# Designing a minibinder against RimI

The target is RimI from Bacteroidota, annotated as the enzyme that acetylates ribosomal protein S18. The binding site lies mainly across the face and edge of a β-sheet, together with a neighbouring helix and loops.

Target sequence: MKIRAYQSTDQAAVMELLRLNTPTYFAPEESQDLRYYLDNEREYYFVVEENGTVVGCGGFNCADCPPDTAKISWDIFHPDSQGKGLGTALLKYRLEQLQAMGICNVVVRTSQLVYCFYEKLGFKLVYQQPNYWAEGFDLYQMLLILEQTPFDTH

Starting binder, a helical design of 66 residues: MTEKEKKIEKLLQEGKIDVPLNVAIVKARYPEYSDEEARDLVERAIEFIKHELKKLGLPIEEVRSQ

Backbone model:
Amino acid sequence: MKIRAYQSTDQAAVMELLRLNTPTYFAPEESQDLRYYLDNEREYYFVVEENGTVVGCGGFNCADCPPDTAKISWDIFHPDSQGKGLGTALLKYRLEQLQAMGICNVVVRTSQLVYCFYEKLGFKLVYQQPNYWAEGFDLYQMLLILEQTPFDTH
Amino acid sequence: MTEKEKKIEKLLQEGKIDVPLNVAIVKARYPEYSDEEARDLVERAIEFIKHELKKLGLPIEEVRSQ
Repeated sequence: MKIRAYQSTDQAAVMELLRLNTPTYFAPEESQDLRYYLDNEREYYFVVEENGTVVGCGGFNCADCPPDTAKISWDIFHPDSQGKGLGTALLKYRLEQLQAMGICNVVVRTSQLVYCFYEKLGFKLVYQQPNYWAEGFDLYQMLLILEQTPFDTH
Repeated sequence: MTEKEKKIEKLLQEGKIDVPLNVAIVKARYPEYSDEEARDLVERAIEFIKHELKKLGLPIEEVRSQ
């Protein structure tokens, strides 16, 4: 398993990951939103490879967030690759970078269908709004506070 | 109405996200949290929502339509 920066040549593979997760986890109309994101809003975006095949993706955005805040953006994994810890590895990879950047507040805006994944990694569910993304797809807004622990030199 | 009054009106509108209810939901889900800790989480979430609405030009009512 290898995590690397997204390149524009990966767009077809990333769009296929979305298709494979639709309609189970995403509404059909979200494909236009992802394409727009990849073309116009992407900041730090990554793909996960297994044996040269893209099997997952996800990133983060900082520029359009409040100070000291980042948003986890567009986490999508191949259905056959779930349960292998790839999502956890990619999230931890990004949280380490965010902490090194001095980010204190990490937000994810997800759905009632997938929020438990983030909760297991310490995100707290702090706000929800029914049918926000589409009918049957609620907003579950979650927050992780990254604290700097004082260095212990005992 | 002045800009200060418009800002206060906007903050009152965001209070309609029902902060006490969301604090109660957070405390029910995470019983280890004090009232203050739960309120801090909810207020941080509201600040992010405010930022998203300003960035996108969306009306506050969309956040309140729940």

At the start, the binder's third helix lies across target residues including V107, R109, V126 and L143 and reaches the D64–P66 loop. Its second helix and the following loop meet the target's Y115, E119, K124 and L125.

All structures and outcomes here are computed, and none has been tested in the laboratory. Every substitution is in the binder, and each design is made from and compared with the best so far, the incumbent.

## 1. What does E62→G do near the binder's tail?

E62→G ranks worse than the starting design, which stays the incumbent. The loop glutamate only grazes target Q129, and glycine holds no lasting contact. The binder also shifts: its F48 leaves target P66, its I49 leaves Y127, and its H51 loses a hydrogen bond to the D64 backbone. Glycine may loosen the tail, but the small local loss does not explain these wider changes.

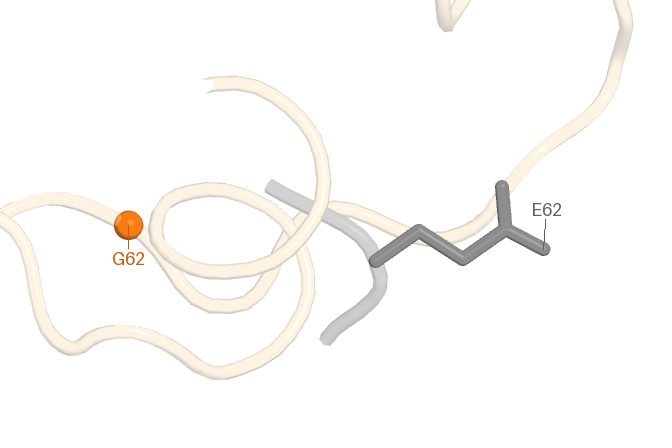
E62→G with the old binder laid onto the new pose, the old side chain in gray and the new residue in orange; target residues, blue in these close-ups, are too distant to appear. Throughout, dashed lines are the polar contacts of just the one model drawn; the text goes by what most predictions agree on, which may be fewer bonds.

## 2. How does L12→K + N22→A + H51→E fare?

This design ranks far worse, and no reliable binding arrangement emerges. Binder L12 has no steady contact to lose, and N22 only brushes target V126 and Y127. H51, in the third helix, rests against target D64, C65 and P66. A glutamate there could be repelled by D64, but the blame cannot be pinned on any one substitution.

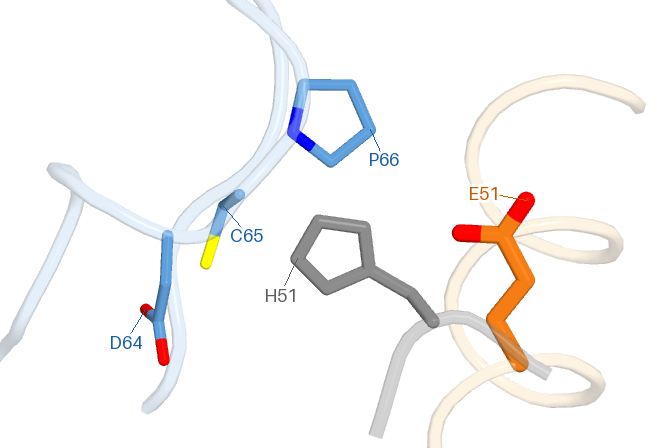
H51→E beside target D64, C65 and P66.

## 3. What follows from A45→T in the third helix?

A45→T is predicted to be beneficial and becomes the incumbent. Alanine touches target V126 and hydrogen-bonds to Q141 through its backbone. Threonine sits against both, though that bond is no longer seen, and a shift in pose brings binder V42 onto V126. The somewhat larger side chain, with a methyl and a hydroxyl, plausibly suits this partly nonpolar, partly polar spot.

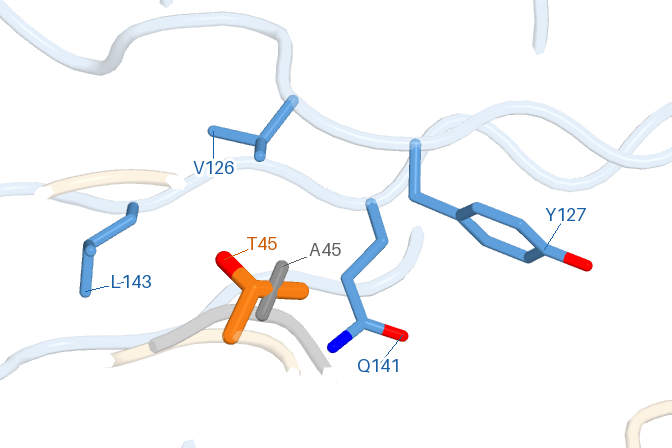
A45→T among target V126, Y127, Q141 and L143.

## 4. What about T45→P at the same position?

Predicted affinity is far lower with T45→P, and the binder cannot be placed with confidence. Threonine's fit against target V126 and Q141 is given up for a residue with no backbone NH to sustain a helix. Proline probably distorts the helix that carries much of the interface.

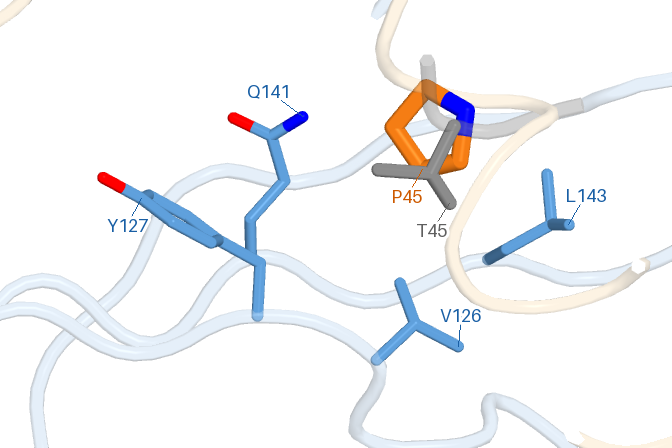
T45→P with target V126, Y127, Q141 and L143.

## 5. What is the effect of Y30→D?

Y30→D is predicted to be strongly deleterious. From the loop after the second helix, tyrosine lies against target E119 and K124 and hydrogen-bonds to E119 and the L125 backbone. Aspartate trades all this for a salt bridge with K124, while binder E52 loses its salt bridge with target R109. The new charge pair seems a poor replacement for the ring's reach and surface, particularly with acidic E119 nearby.

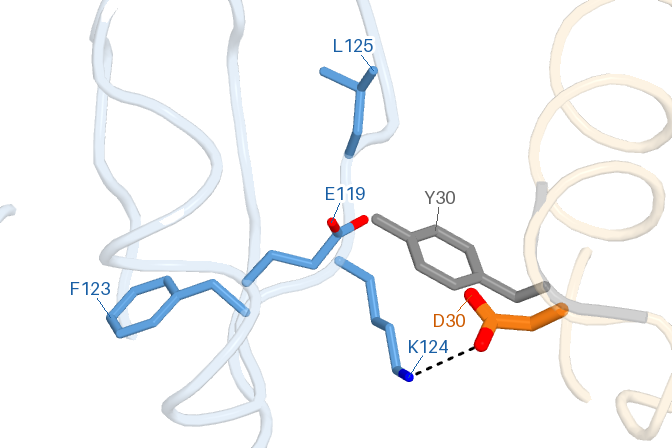
Y30→D near target E119, F123, K124 and L125.

## 6. Where does Y30→I + T45→S + H51→E rank?

The combination ranks far below the incumbent, with no dependable pose. Isoleucine cannot make the tyrosine hydroxyl's hydrogen bonds, serine lacks threonine's methyl near target V126, and glutamate puts a charge where histidine meets target C65 and P66. Any of these could contribute, and their effects cannot be separated.

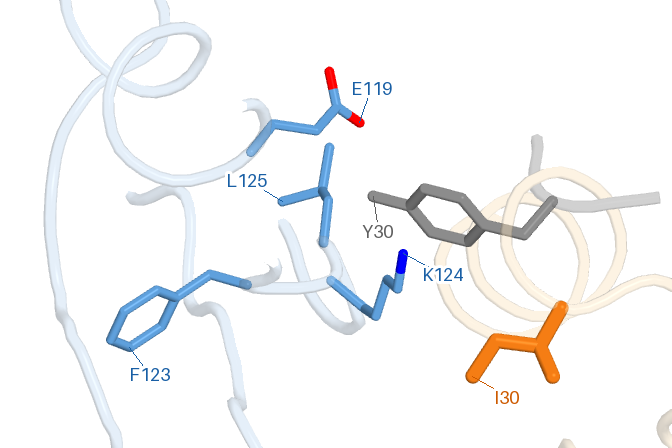
Y30→I laid onto the earlier design's pose, with target E119, F123, K124 and L125.

## 7. What happens with R44→K?

R44→K is predicted to be neutral, so the incumbent keeps R44. In the third helix, arginine hydrogen-bonds to target N105 and lies along L143 and I145. Lysine touches N105 and L143 without the hydrogen bond, and binder F48 picks up target K71. A long, positively charged side chain appears to be enough here.

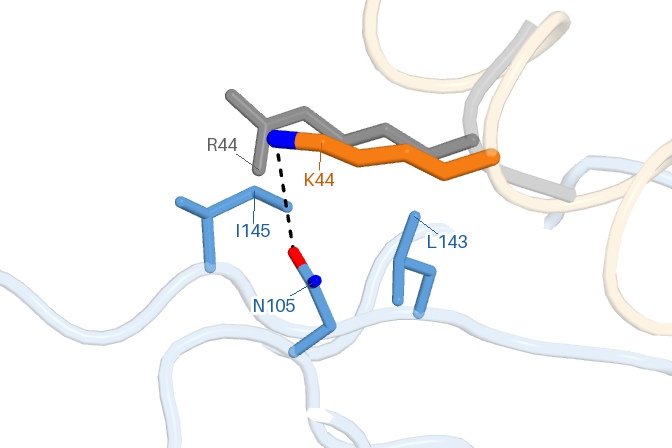
R44→K beside target N105, L143 and I145.

## 8. How does the design respond to R29→E?

R29→E ranks far worse and leaves the binder's position uncertain. Arginine reaches from the second helix to form a salt bridge with target E119, hydrogen-bond to Y115, and rest on Y115 and L125. Reversing the charge removes that attraction and probably sets acid against acid.

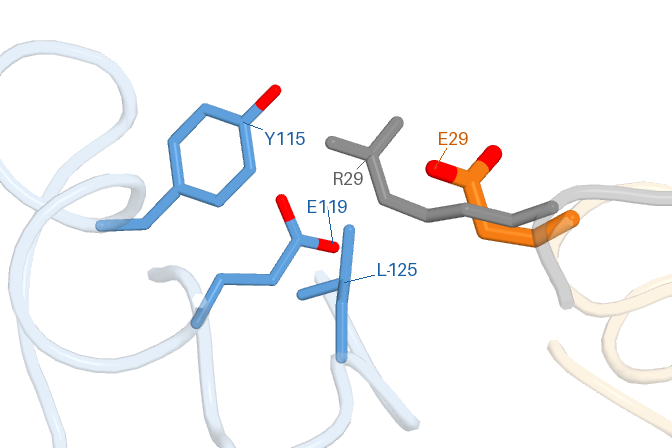
R29→E with target Y115, E119 and L125.

## 9. And what does R29→Y give?

With R29→Y, predicted affinity is much lower, and no convincing complex forms. Tyrosine offers bulk and a hydroxyl, but cannot form a salt bridge with target E119. Taken with the glutamate result, this suggests that arginine's positive charge or flexible reach matters, beyond simply avoiding an acid.

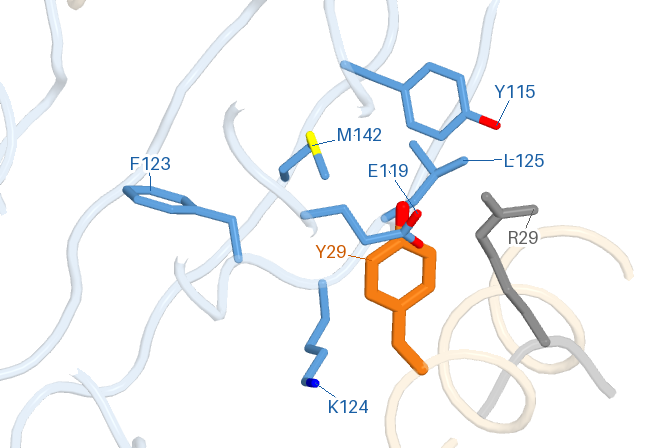
R29→Y laid onto the earlier design's pose, with target residues including Y115, E119 and L125.

## 10. What comes of Y30→T?

Y30→T is predicted to be deleterious. Threonine only skims target K124 and makes neither of tyrosine's hydrogen bonds, to E119 or the L125 backbone. A new contact between binder F48 and target K71 does not compensate. The hydroxyl apparently needs tyrosine's length to reach its partners.

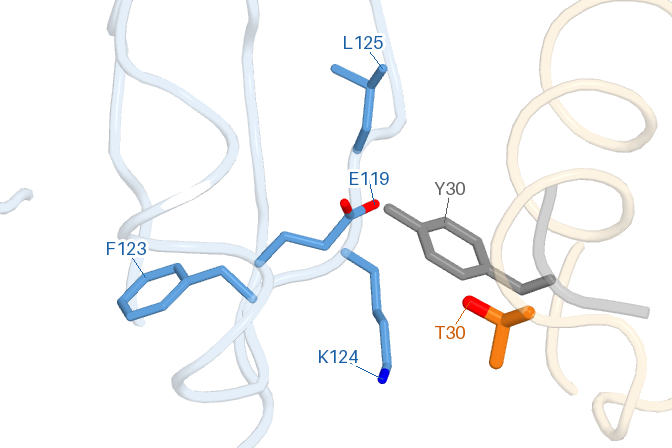
Y30→T near target E119, F123, K124 and L125.

## 11. What does F48→Q change?

F48→Q ranks far worse. Phenylalanine projects from the third helix into a patch formed by target P66, T69, V107 and R109. Glutamine finds no lasting partner, and the binder adopts a different pose. The ring likely anchors the helix by covering nonpolar surface, which a flexible amide does poorly.

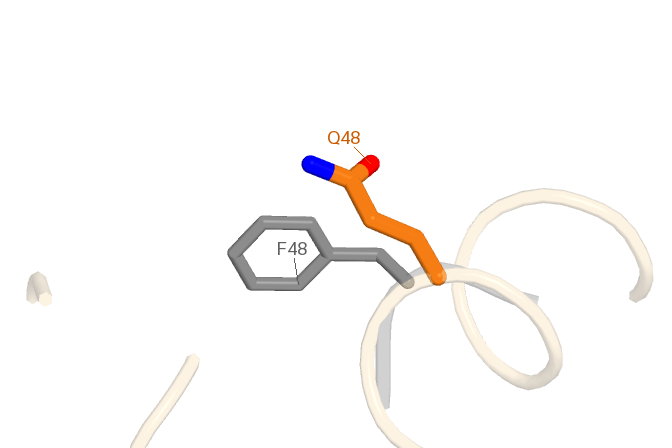
F48→Q with the old binder laid onto the new pose, where no target residue is near enough to draw.

## 12. How does L11→W in the first helix turn out?

L11→W is predicted to be highly deleterious, and the modelled placement becomes unreliable. In the incumbent, leucine leans against target Y127. Tryptophan's double ring may be too large for this space or may disturb the binder's own fold.

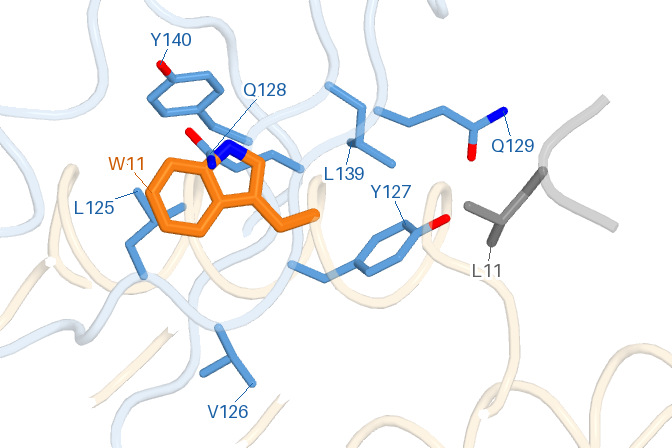
L11→W laid onto the earlier design's pose, with target residues including Y127, Q129 and L139.

## 13. How does L11→F compare?

L11→F ranks about level with the incumbent and is not carried forward. In place of leucine's contact with target Y127, phenylalanine meets Q129 and Y132 and hydrogen-bonds to Q129 through its backbone. The exchange looks even, suggesting that tryptophan's problem is its size or shape rather than aromatic character.

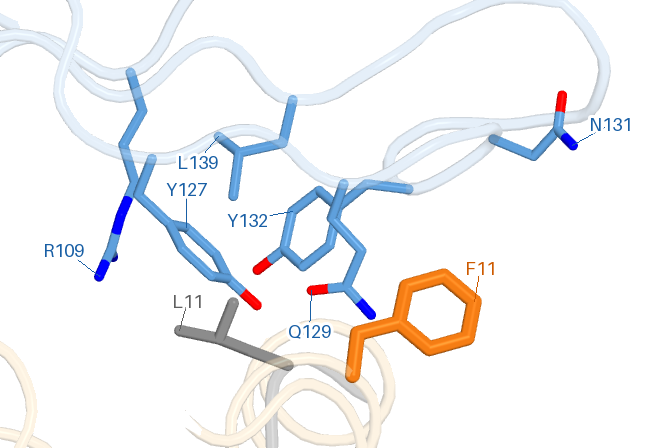
L11→F with target residues including Y127, Q129 and Y132.

## 14. What results from K4→R + N22→Y + H51→I?

Together these rank far worse, and the binder sits in a different pose. K4 and N22 had only glancing contacts. Now binder R4 meets target P67 and forms a salt bridge with D68, while Y22 lies against P66 and P67. Binder I51 has no steady partner, where histidine met C65 and P66. New contacts need not mean a better design, and no substitution can be singled out as the cause.

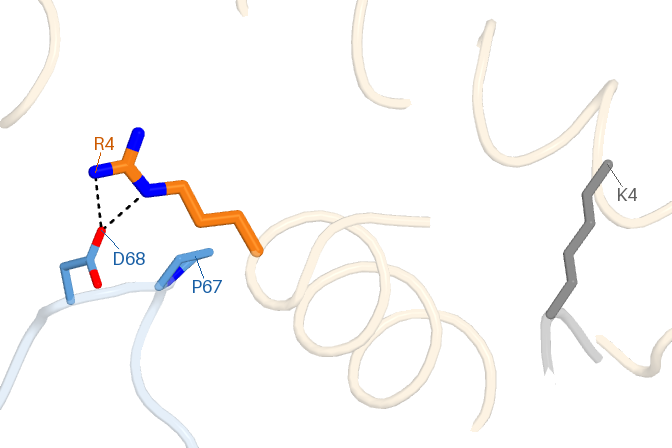
K4→R with the old binder laid onto the new pose, beside target P67 and D68.

## 15. What does I25→K do in the second helix?

I25→K ranks better and becomes the incumbent. Neither isoleucine nor lysine holds a steady contact with the target. The pose shifts, bringing binder K4 against target Y132 and binder F48 against K71. The effect is presumably indirect, as the contacts do not show why lysine helps.

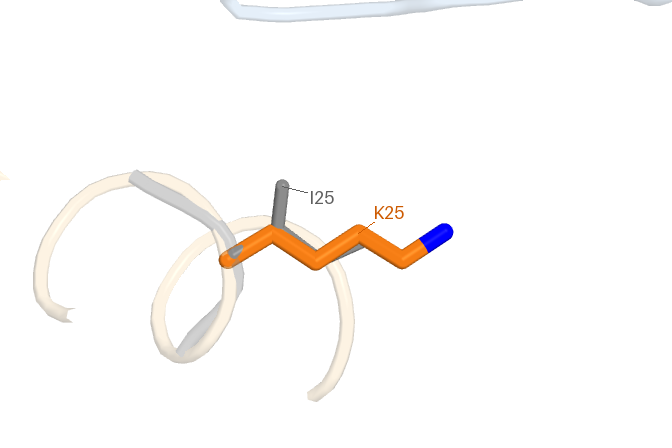
I25→K, with no target residue close enough to draw.

## 16. Where does L12→A + Q13→K + H51→F stand?

Predicted affinity is far higher, and this design takes over as the incumbent. Positions 12 and 13 make no steady target contact before or after. At position 51, histidine had touched target C65 and P66 and hydrogen-bonded to the D64 backbone. Phenylalanine gives up that bond but covers all three residues.

As the pose shifts, binder K4 leaves target Y132 for a salt bridge with D64, and binder E3 comes against the like-charged target D33. Binder K55 loses a packing contact with D64 but also moves away from the like-charged target K71. A nonpolar ring against the loop is an appealing explanation, but the credit belongs to the set, since F51 is never tested alone.

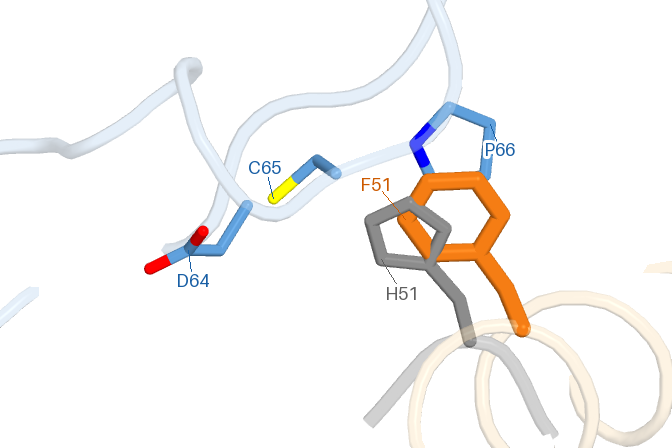
H51→F with target D64, C65 and P66.

## 17. What is the outcome of E52→L?

E52→L ranks far worse, and the incumbent stands. Glutamate in the third helix forms a salt bridge with target R109, which leucine scarcely reaches. Binder K4 also loses its salt bridge with D64, and binder K7 and K10 lose backbone hydrogen bonds to target Y132 and Q129. The charge pair may help hold the whole binder in register.

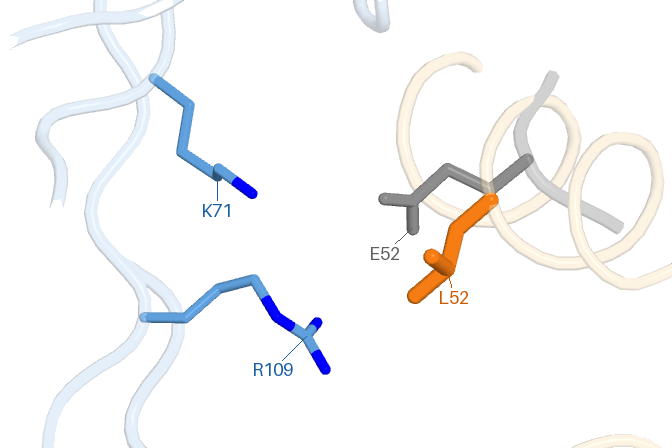
E52→L beside target K71 and R109.

## What does RimI want from a binder?

The best design overall is design 16, carrying L12→A + Q13→K + I25→K + A45→T + H51→F. It ranks far better than the start, and its interface is predicted with confidence.

Final sequence: MTEKEKKIEKLAKEGKIDVPLNVAKVKARYPEYSDEEARDLVERTIEFIKFELKKLGLPIEEVRSQ

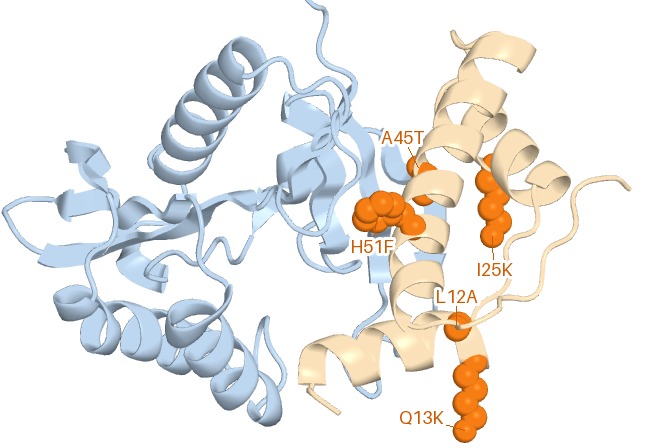
The whole final complex, with the target pale blue, the binder pale orange and the side chains that differ from the start as orange spheres.

The predictions favor a third helix that lies across the sheet, with an aromatic F48 over target P66, T69, V107 and R109 and an acidic E52 paired with R109. Threonine is the preferred residue tried at 45, against target V126 and Q141, while arginine or lysine serves at 44. Phenylalanine at 51 covers the target's D64–P66 loop, though its support comes from a combined change.

At the sheet's edge, they favor Y30, long enough to hydrogen-bond to target E119 and the L125 backbone. Arginine is preferred at 29, although in the final model it retains only its contact with L125. Leucine or phenylalanine suits position 11, and lysine is preferred to isoleucine at 25 despite making no steady contact.

They disfavor proline at 45, glutamine at 48, leucine at 52, glutamate or tyrosine at 29, short side chains at 30, tryptophan at 11 and glycine at 62. Glutamate and isoleucine at 51 appear only in poorly ranked combinations, so the case against them is less certain.